# Nanobody variants against L-rhamnose mutarotase

The target is L-rhamnose mutarotase from Acidobacteriota: MPRYAFKLRIKPEAVEEYEIEHKRVWPELLAKLKSVGISDYSIFRRGQDLTLVLRVDDFDRAWDELDRDPVNQKWQQFMGRLFEPVPDQHNGERFAMLQEVFYLE

The starting nanobody, numbered sequentially rather than by an antibody scheme: EVKLVESGGGLVQPGGSLRLSCAASGFPISNVLNGWYRQTPGKQRDLVADISRSGSIYYGDSVKGRFTISRDNTKNTVYLQMNSLKPEDTAVYYCARLDVNYLYNETYWGQGTQVTVSS

Modelled complex:
């Protein structure tokens, strides 16, 4: 199962709220993430910078399904106000994706 | 400014066809989830069809095989080809766009266009 990693950036004043809400992610959203085949999903933070790492067989298909899901839509509306643009994200990219350069099982 | 303009509605006899258009401005349609919804008086809006950012398509069961959604990215327009129309298809049809950007996630609606299927 492939791994994917990408970056997000939160507003400086939003760090505390972001962390609080990720300790109580809605159970329906967790179930949906699992249902689209996502596993080993971690979010790491340093300051405003987030690194998200996960496993899924088909990233684009998983996100197409998430985009149609009402629970995910509500979560994204709720959380979207906490983010700011990632400086090096290219036009048209869904996320600023990271390249995996090393992996040890 | 995000703006959606529907056209192509009208009166048609059962078995007829109509083609709805939704012209979008203020954003490329290739970066969003685009959909058609319909509503009859006293009911909630029902999803008719949508086309995703990656191009995957969904149809509601009552229209599958009769309706076709498509998009033309060069014209920034989404279409709904409606064939074999039935009286039950009579409704106001709305174009919708869901901005799936993680910074901002909102649904935009057009003004609606009436489709009437009757003798």
């Amino acid at each position: 199962m492939p791994r994917y990693a990408f970056k997000l950036r939160i507003k400086p004043e939003a760090v505390e709220e972001y962390e609080i809400e990720h300790k109580r992610v809605w159970p329906e959203l967790l179930a949906k993430l699992k249902s689209v085949g996502i596993s080993d999903y971690s979010i790491f933070r340093r300051g405003q910078d987030l690194t998200l790492v996960l496993r899924v067989d088909d990233f684009d298909r998983a996100w197409d399904e998430l985009d149609r899901d009402p629970v995910n839509q509500k979560w994204q509306q709720f959380m979207g106000r906490l983010f700011e643009p990632v400086p090096d994200q290219h036009n048209g990219e869904r996320f600023a994706m990271l390249q995996e350069v090393f992996y040890l099982e | 400014e995000v703006k959606l303009v529907e056209s192509g509605g009208g009166l048609v006899q059962p078995g007829g066809s109509l083609r709805l258009s939704c012209a979008a401005s203020g954003f490329p349609i290739s970066n969003v989830l685009n959909g058609w919804y319909r509503q009859t008086p006293g009911k909630q809006r029902d999803l008719v069809a949508d086309i995703s950012r990656s191009g995957s398509i969904y149809y509601g069961d009552s229209v599958k095989g009769r309706f076709t959604i498509s998009r033309d990215n060069t014209k920034n327009t989404v279409y709904l080809q409606m064939n074999s129309l039935k009286p039950e298809d009579t409704a106001v049809y709305y174009c919708a766009r869901l901005d799936v950007n993680y910074l901002y996630n909102e649904t935009y609606w057009g003004q609606g266009t009436q489709v009437t299927v009757s003798s």

All structures and binding outcomes described here come from computation, and none has been measured.

## CDR2 and CDR3 along the target's helices

The first mutant changes Val100 to Lys in the binder's CDR3, and the modelled interaction gets weaker. Valine rests against target Asp67. Lysine might seem a natural partner for that acid, but the mutant has no reliable predicted pose. The site may favor a compact nonpolar group over a long charged one. The starting design remains the parent, on which further mutations are made.

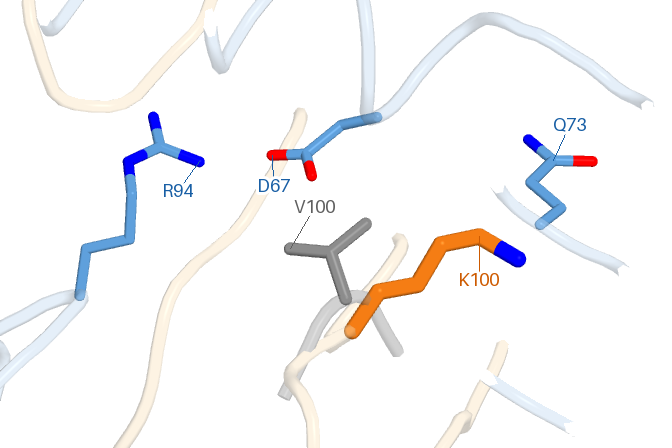
Val100 to Lys near target Asp67, Gln73 and Arg94, with the old side chain in gray, the new one in orange and target residues in blue. Each close-up shows one of several predicted models, with close polar atoms joined by dashes; a bond that most other predictions lack is treated as absent in the text.

Changing Ser52 to Gly in CDR2 strengthens the modelled interaction. Serine hydrogen-bonds to target Asp64, whereas glycine only grazes Asp64 and Arg68. However, the backbones of binder Arg53 and Ser54 now bond to Asp64, and Ser54 meets target Asp60. Glycine probably lets the loop settle around the acid, outweighing the loss of CDR3 packing against target Phe95 and Gln77. This mutant becomes the parent.

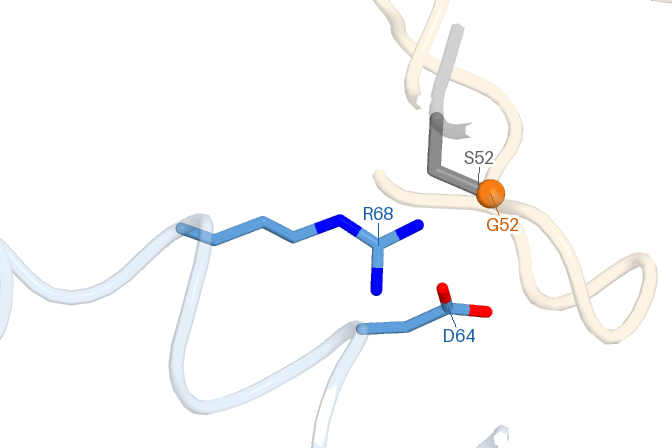
Ser52 to Gly beside target Asp64 and Arg68.

The next mutant combines Asp50 to Glu and Ser56 to Arg in CDR2 with Val100 to Glu and Asn105 to Asp in CDR3. The modelled interaction gets much weaker, and no dependable pose emerges. In the parent, Asp50 forms a salt bridge with target Arg68, Ser56 hydrogen-bonds to target Asp64 and Arg68, Val100 lies against target Asp67 and Arg94, and Asn105 brushes target Gln73. Placing arginine near Arg68 and glutamate near Asp67 could cause repulsion, but no single mutation can be blamed.

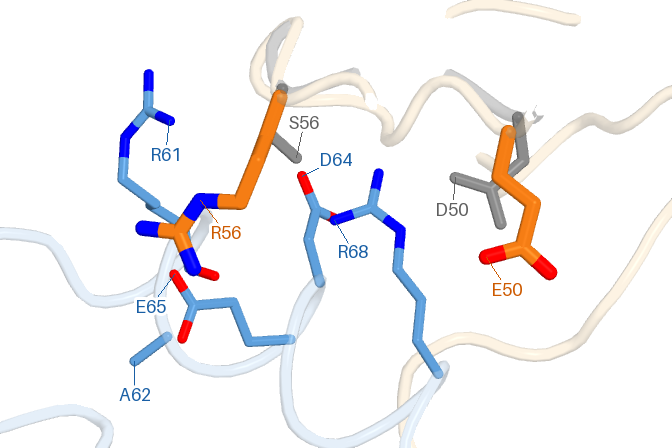
Ser56 to Arg and Asp50 to Glu, laid onto the parent's pose, with target Arg61, Asp64, Glu65 and Arg68.

With Asn105 to Val in CDR3, the modelled interaction becomes much stronger. Asparagine hardly reaches target Gln73, while valine packs against Gln73, Gln76 and Gln77. Binder Val100 also gains contact with target Gln76, and binder Tyr102 regains target Phe95. Glutamine has a nonpolar stem beneath its polar tip, which may explain why a small hydrophobic residue suits this helix. Val105 joins Gly52 in the parent.

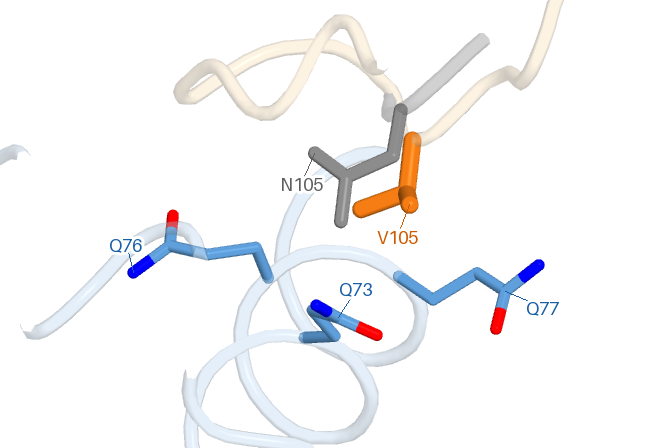
Asn105 to Val with target Gln73, Gln76 and Gln77.

## Around target Asp64 and Arg68

Mutating Ile57 to Thr in CDR2 leaves the modelled interaction about the same. Both residues merely skim target Arg68, so the added hydroxyl seems to have little to act on. The parent keeps isoleucine.

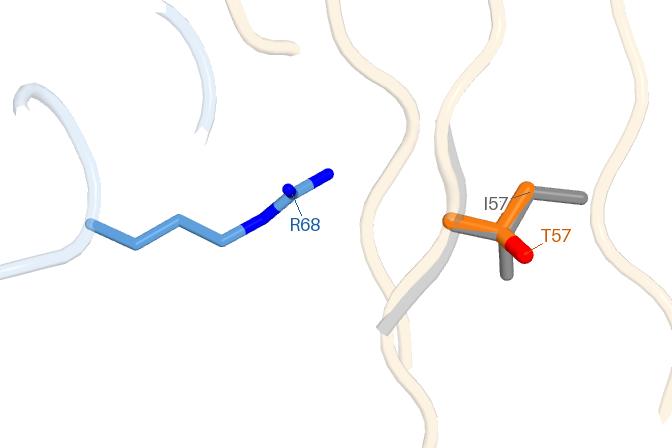
Ile57 to Thr near target Arg68.

Ser54 to Arg, also in CDR2, weakens the modelled interaction greatly. Serine fits against target Asp60 and Arg61 and bonds to Asp64 through both its hydroxyl and its backbone. The arginine mutant cannot be placed with confidence. Likely causes are the missing hydroxyl and too much bulk for a close-fitting turn, and Ser54 stays.

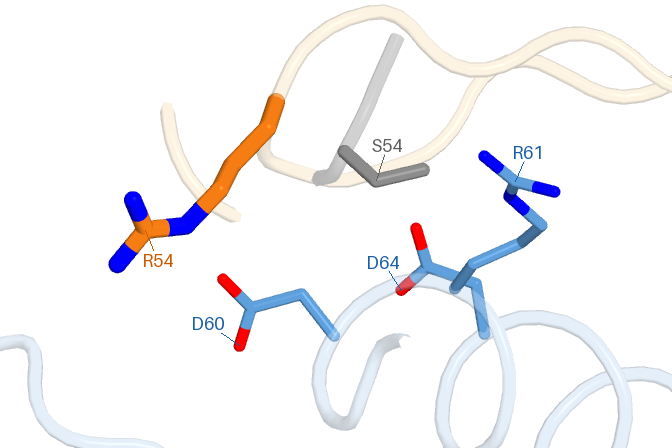
Ser54 to Arg with target Asp60, Arg61 and Asp64.

Changing Tyr58 to Trp in CDR2 makes little difference to the modelled interaction. Either ring lies against target Arg68, a common arrangement for aromatic groups and arginine. The larger ring finds no new partner, and tyrosine is retained.

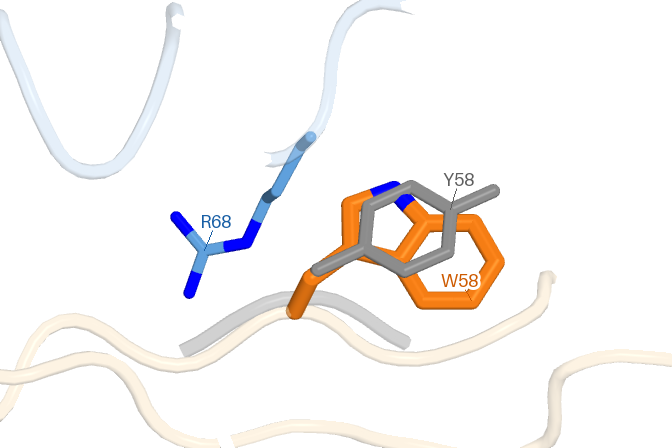
Tyr58 to Trp beside target Arg68.

With Ser54 to Lys, the modelled interaction gets much weaker. Where serine bonds closely to target Asp64, lysine yields no trustworthy pose, and the parent is kept. Both long basic residues thus fare poorly despite the nearby target acids, suggesting that size and hydrogen-bond geometry matter more here than opposite charge. Target Arg61 may also repel them.

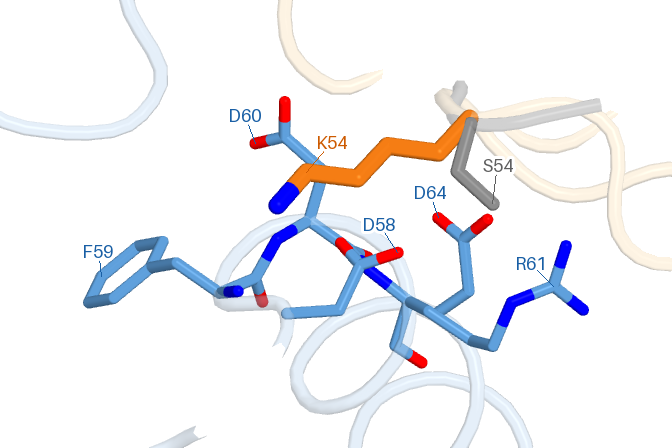
Ser54 to Lys, laid onto the parent's pose, with target Asp58, Phe59, Asp60, Arg61 and Asp64.

Another mutant joins Leu33 to Lys in CDR1 with Gly52 to Lys, Ser54 to Arg and Ser56 to Gln in CDR2. The modelled interaction is far weaker, and the binder's placement is uncertain. In the parent, Leu33 leans on target Asp67 and Arg68, while the three small CDR2 residues gather around target Asp64. Arg54 is already very damaging alone, so this result says little about its companions.

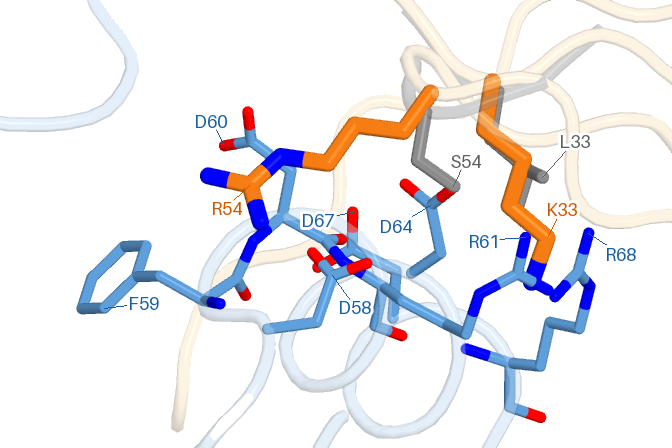
Ser54 to Arg and Leu33 to Lys, laid onto the parent's pose, with target Asp60, Arg61, Asp64, Asp67 and Arg68.

After Ser56 to Trp, the modelled interaction is essentially unchanged. Serine's hydrogen bonds to target Asp64 and Arg68 give way to packing against Arg61 and Asp64 and a backbone bond to Asp64. Binder Arg53, Ser54 and Gly55 gain hydrogen bonds to target Glu93, Arg94 and Asp64, respectively, while CDR3 loses some packing at target Gln76 and Pro85. Gains and losses appear to cancel, and the parent keeps serine.

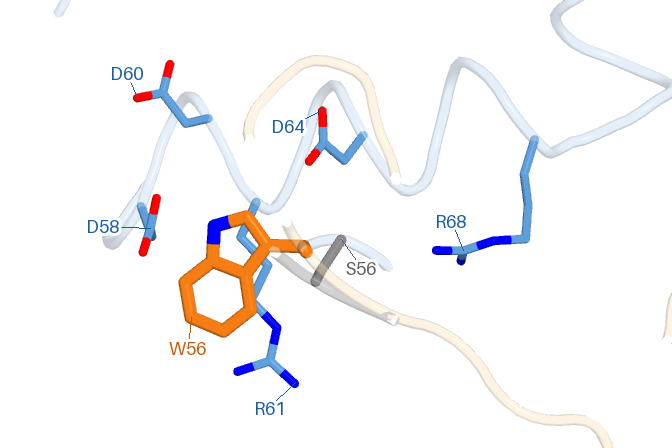
Ser56 to Trp with target Asp58, Asp60, Arg61, Asp64 and Arg68.

## The target's glutamine-rich helix and adjoining loop

Val105 to Thr in CDR3 makes the modelled interaction weaker. Valine's packing across target Gln73, Gln76 and Gln77 shrinks to a faint touch on Gln77, and binder Tyr102 loses target Pro85. Threonine has nearly the same shape, with a hydroxyl replacing a methyl, so the comparison suggests that nonpolar character matters here. Valine stays.

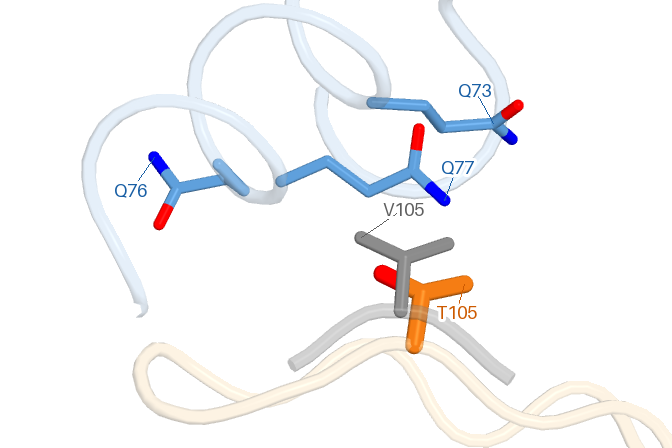
Val105 to Thr with target Gln73, Gln76 and Gln77.

In CDR1, Asn31 to Ser has no appreciable effect on the modelled interaction. Each of these small polar residues only just reaches target Gly92, so there is apparently little to gain or lose by the swap. It is not carried forward.

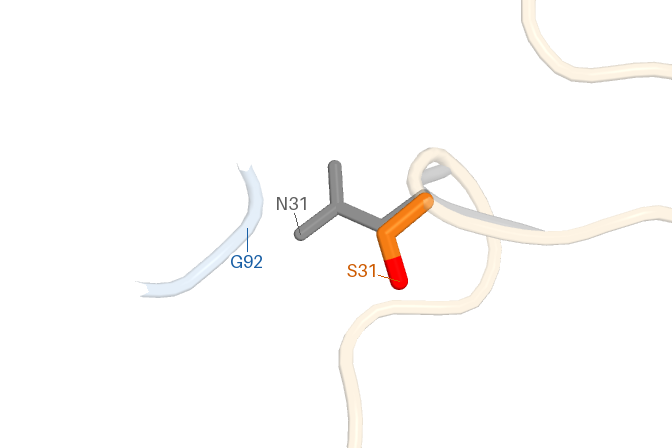
Asn31 to Ser near target Gly92.

Combining Ser54 to Arg with the CDR3 mutations Leu98 to Phe, Asn101 to Met and Tyr102 to Ala weakens the modelled interaction sharply. No reliable pose remains. In the parent, Leu98 and Asn101 make only glancing contacts, but Tyr102 nestles among target Leu8, Phe83, Pro85 and Phe95 and hydrogen-bonds to Gln89 and the Val86 backbone. Removing that ring is plausibly costly, although Arg54 alone could account for the result.

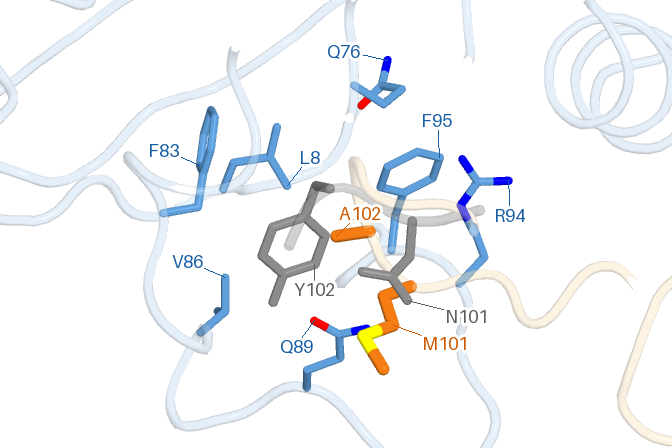
Tyr102 to Ala and Asn101 to Met with target Leu8, Gln76, Phe83, Val86, Gln89, Arg94 and Phe95.

Changing Val105 to Gln gives a much weaker modelled interaction. Glutamine keeps contact with target Gln73 but not Gln76 or Gln77. Binder Val100 also loses target Gln76, and binder Tyr102 loses target Pro85. Asparagine, threonine and glutamine all trail valine, consistent with a preference for a compact hydrophobic side chain. The parent is unchanged.

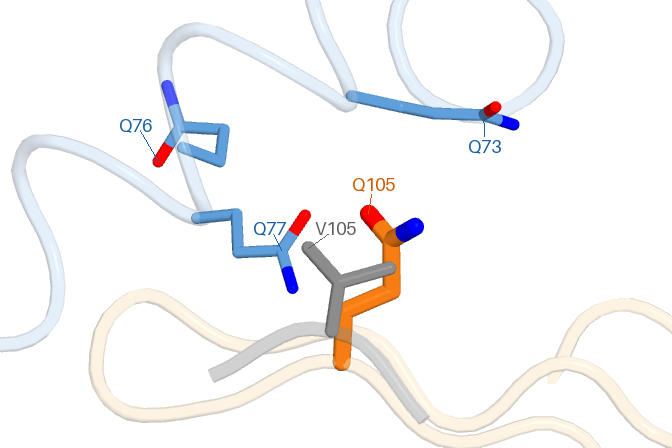
Val105 to Gln with target Gln73, Gln76 and Gln77.

## The rim of the interface

The next mutant carries Asn31 to Thr in CDR1, Ile57 to Thr in CDR2, and Leu98 to Ile and Tyr104 to Gly in CDR3. The modelled interaction gets stronger. Thr31 sits against target Gly92, which asparagine only grazes, while Thr57 and Ile98 remain in marginal contact with target Arg68 and Gln73, respectively. Tyr104 has no consistent partner, whereas Gly104 lightly touches target Gln76, Gln77 and Gly80. Binder Val105 stops packing against Gln76 and Gln77, though its backbone bonds to the latter.

A closer fit at position 31 or a more flexible CDR3 might help, and Thr57 alone is neutral, but these mixed contact changes do not establish a cause. All four mutations pass into the parent.

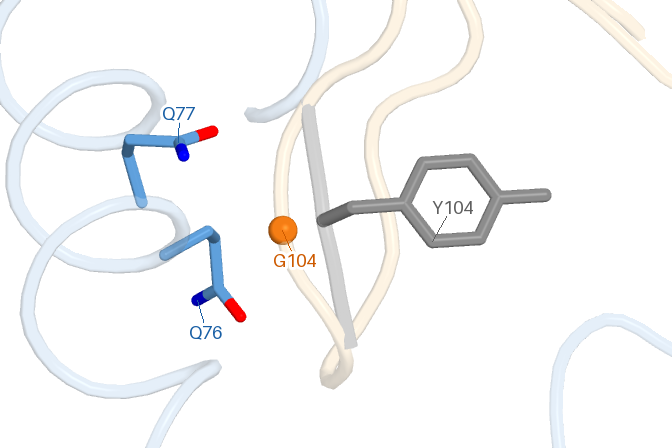
Tyr104 to Gly near target Gln76 and Gln77.

Pro28 to Ala and Val32 to Ala in CDR1, together with Tyr58 to Arg in CDR2 and Ile98 to Leu in CDR3, leave the modelled interaction about level. Positions 28 and 32 make no lasting target contact before or after, and Leu98 only brushes target Asp67 and Gln73. Arg58 still lies against target Arg68 despite their like charges. Binder Asp50 and Val100 lose packing against target Arg68 and Gln73, respectively. The mutated positions seem tolerant, although opposing effects could be hidden. The parent is retained.

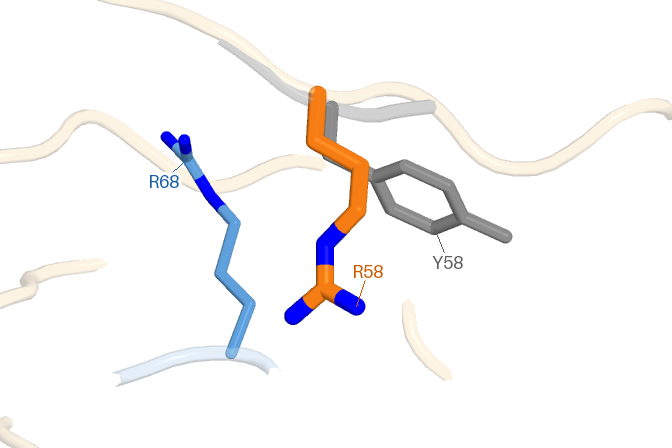
Tyr58 to Arg beside target Arg68.

## The whole interface

The best design carries Asn31 to Thr, Ser52 to Gly, Ile57 to Thr, Leu98 to Ile, Tyr104 to Gly and Asn105 to Val. Its modelled interaction is much stronger than that of the starting nanobody, and its interface is predicted with confidence.

Its sequence is: EVKLVESGGGLVQPGGSLRLSCAASGFPISTVLNGWYRQTPGKQRDLVADIGRSGSTYYGDSVKGRFTISRDNTKNTVYLQMNSLKPEDTAVYYCARIDVNYLGVETYWGQGTQVTVSS

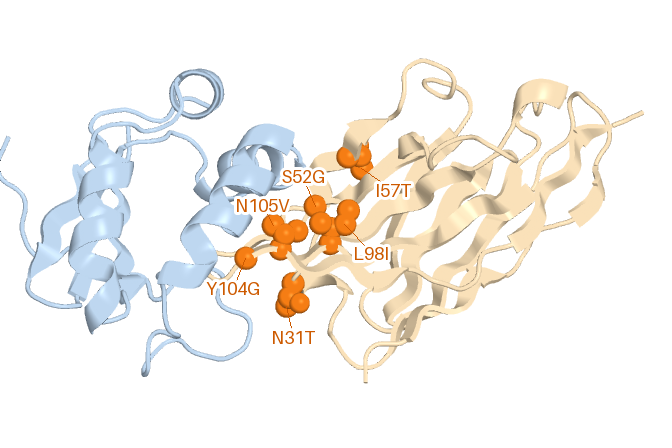
The whole final complex, with the target in pale blue, the binder in pale orange and side chains that differ from the start as orange spheres.

Against target Asp64 and Arg68, the predictions favor a close-fitting CDR2, with glycine at binder position 52 and a small hydrogen-bonding serine at 54. Position 56 accepts serine or tryptophan, and 58 accepts tyrosine or tryptophan. Binder Asp50 supplies a salt bridge to Arg68, with Leu33 packed alongside, although neither is tested alone.

In CDR3, the predictions favor compact nonpolar residues at 100 and 105, facing target Asp67 and the glutamine-rich helix. The binder's aromatic Tyr102 and aliphatic Leu103 cover the patch around target Phe83 and Pro85, and the case for keeping them rests on those contacts. Rim positions such as 31 and 57 allow more freedom.

The predictions argue against long basic residues at binder position 54, lysine at 100 and polar residues at 105. A nearby acid on this target is not sufficient reason to add a positive charge to the binder.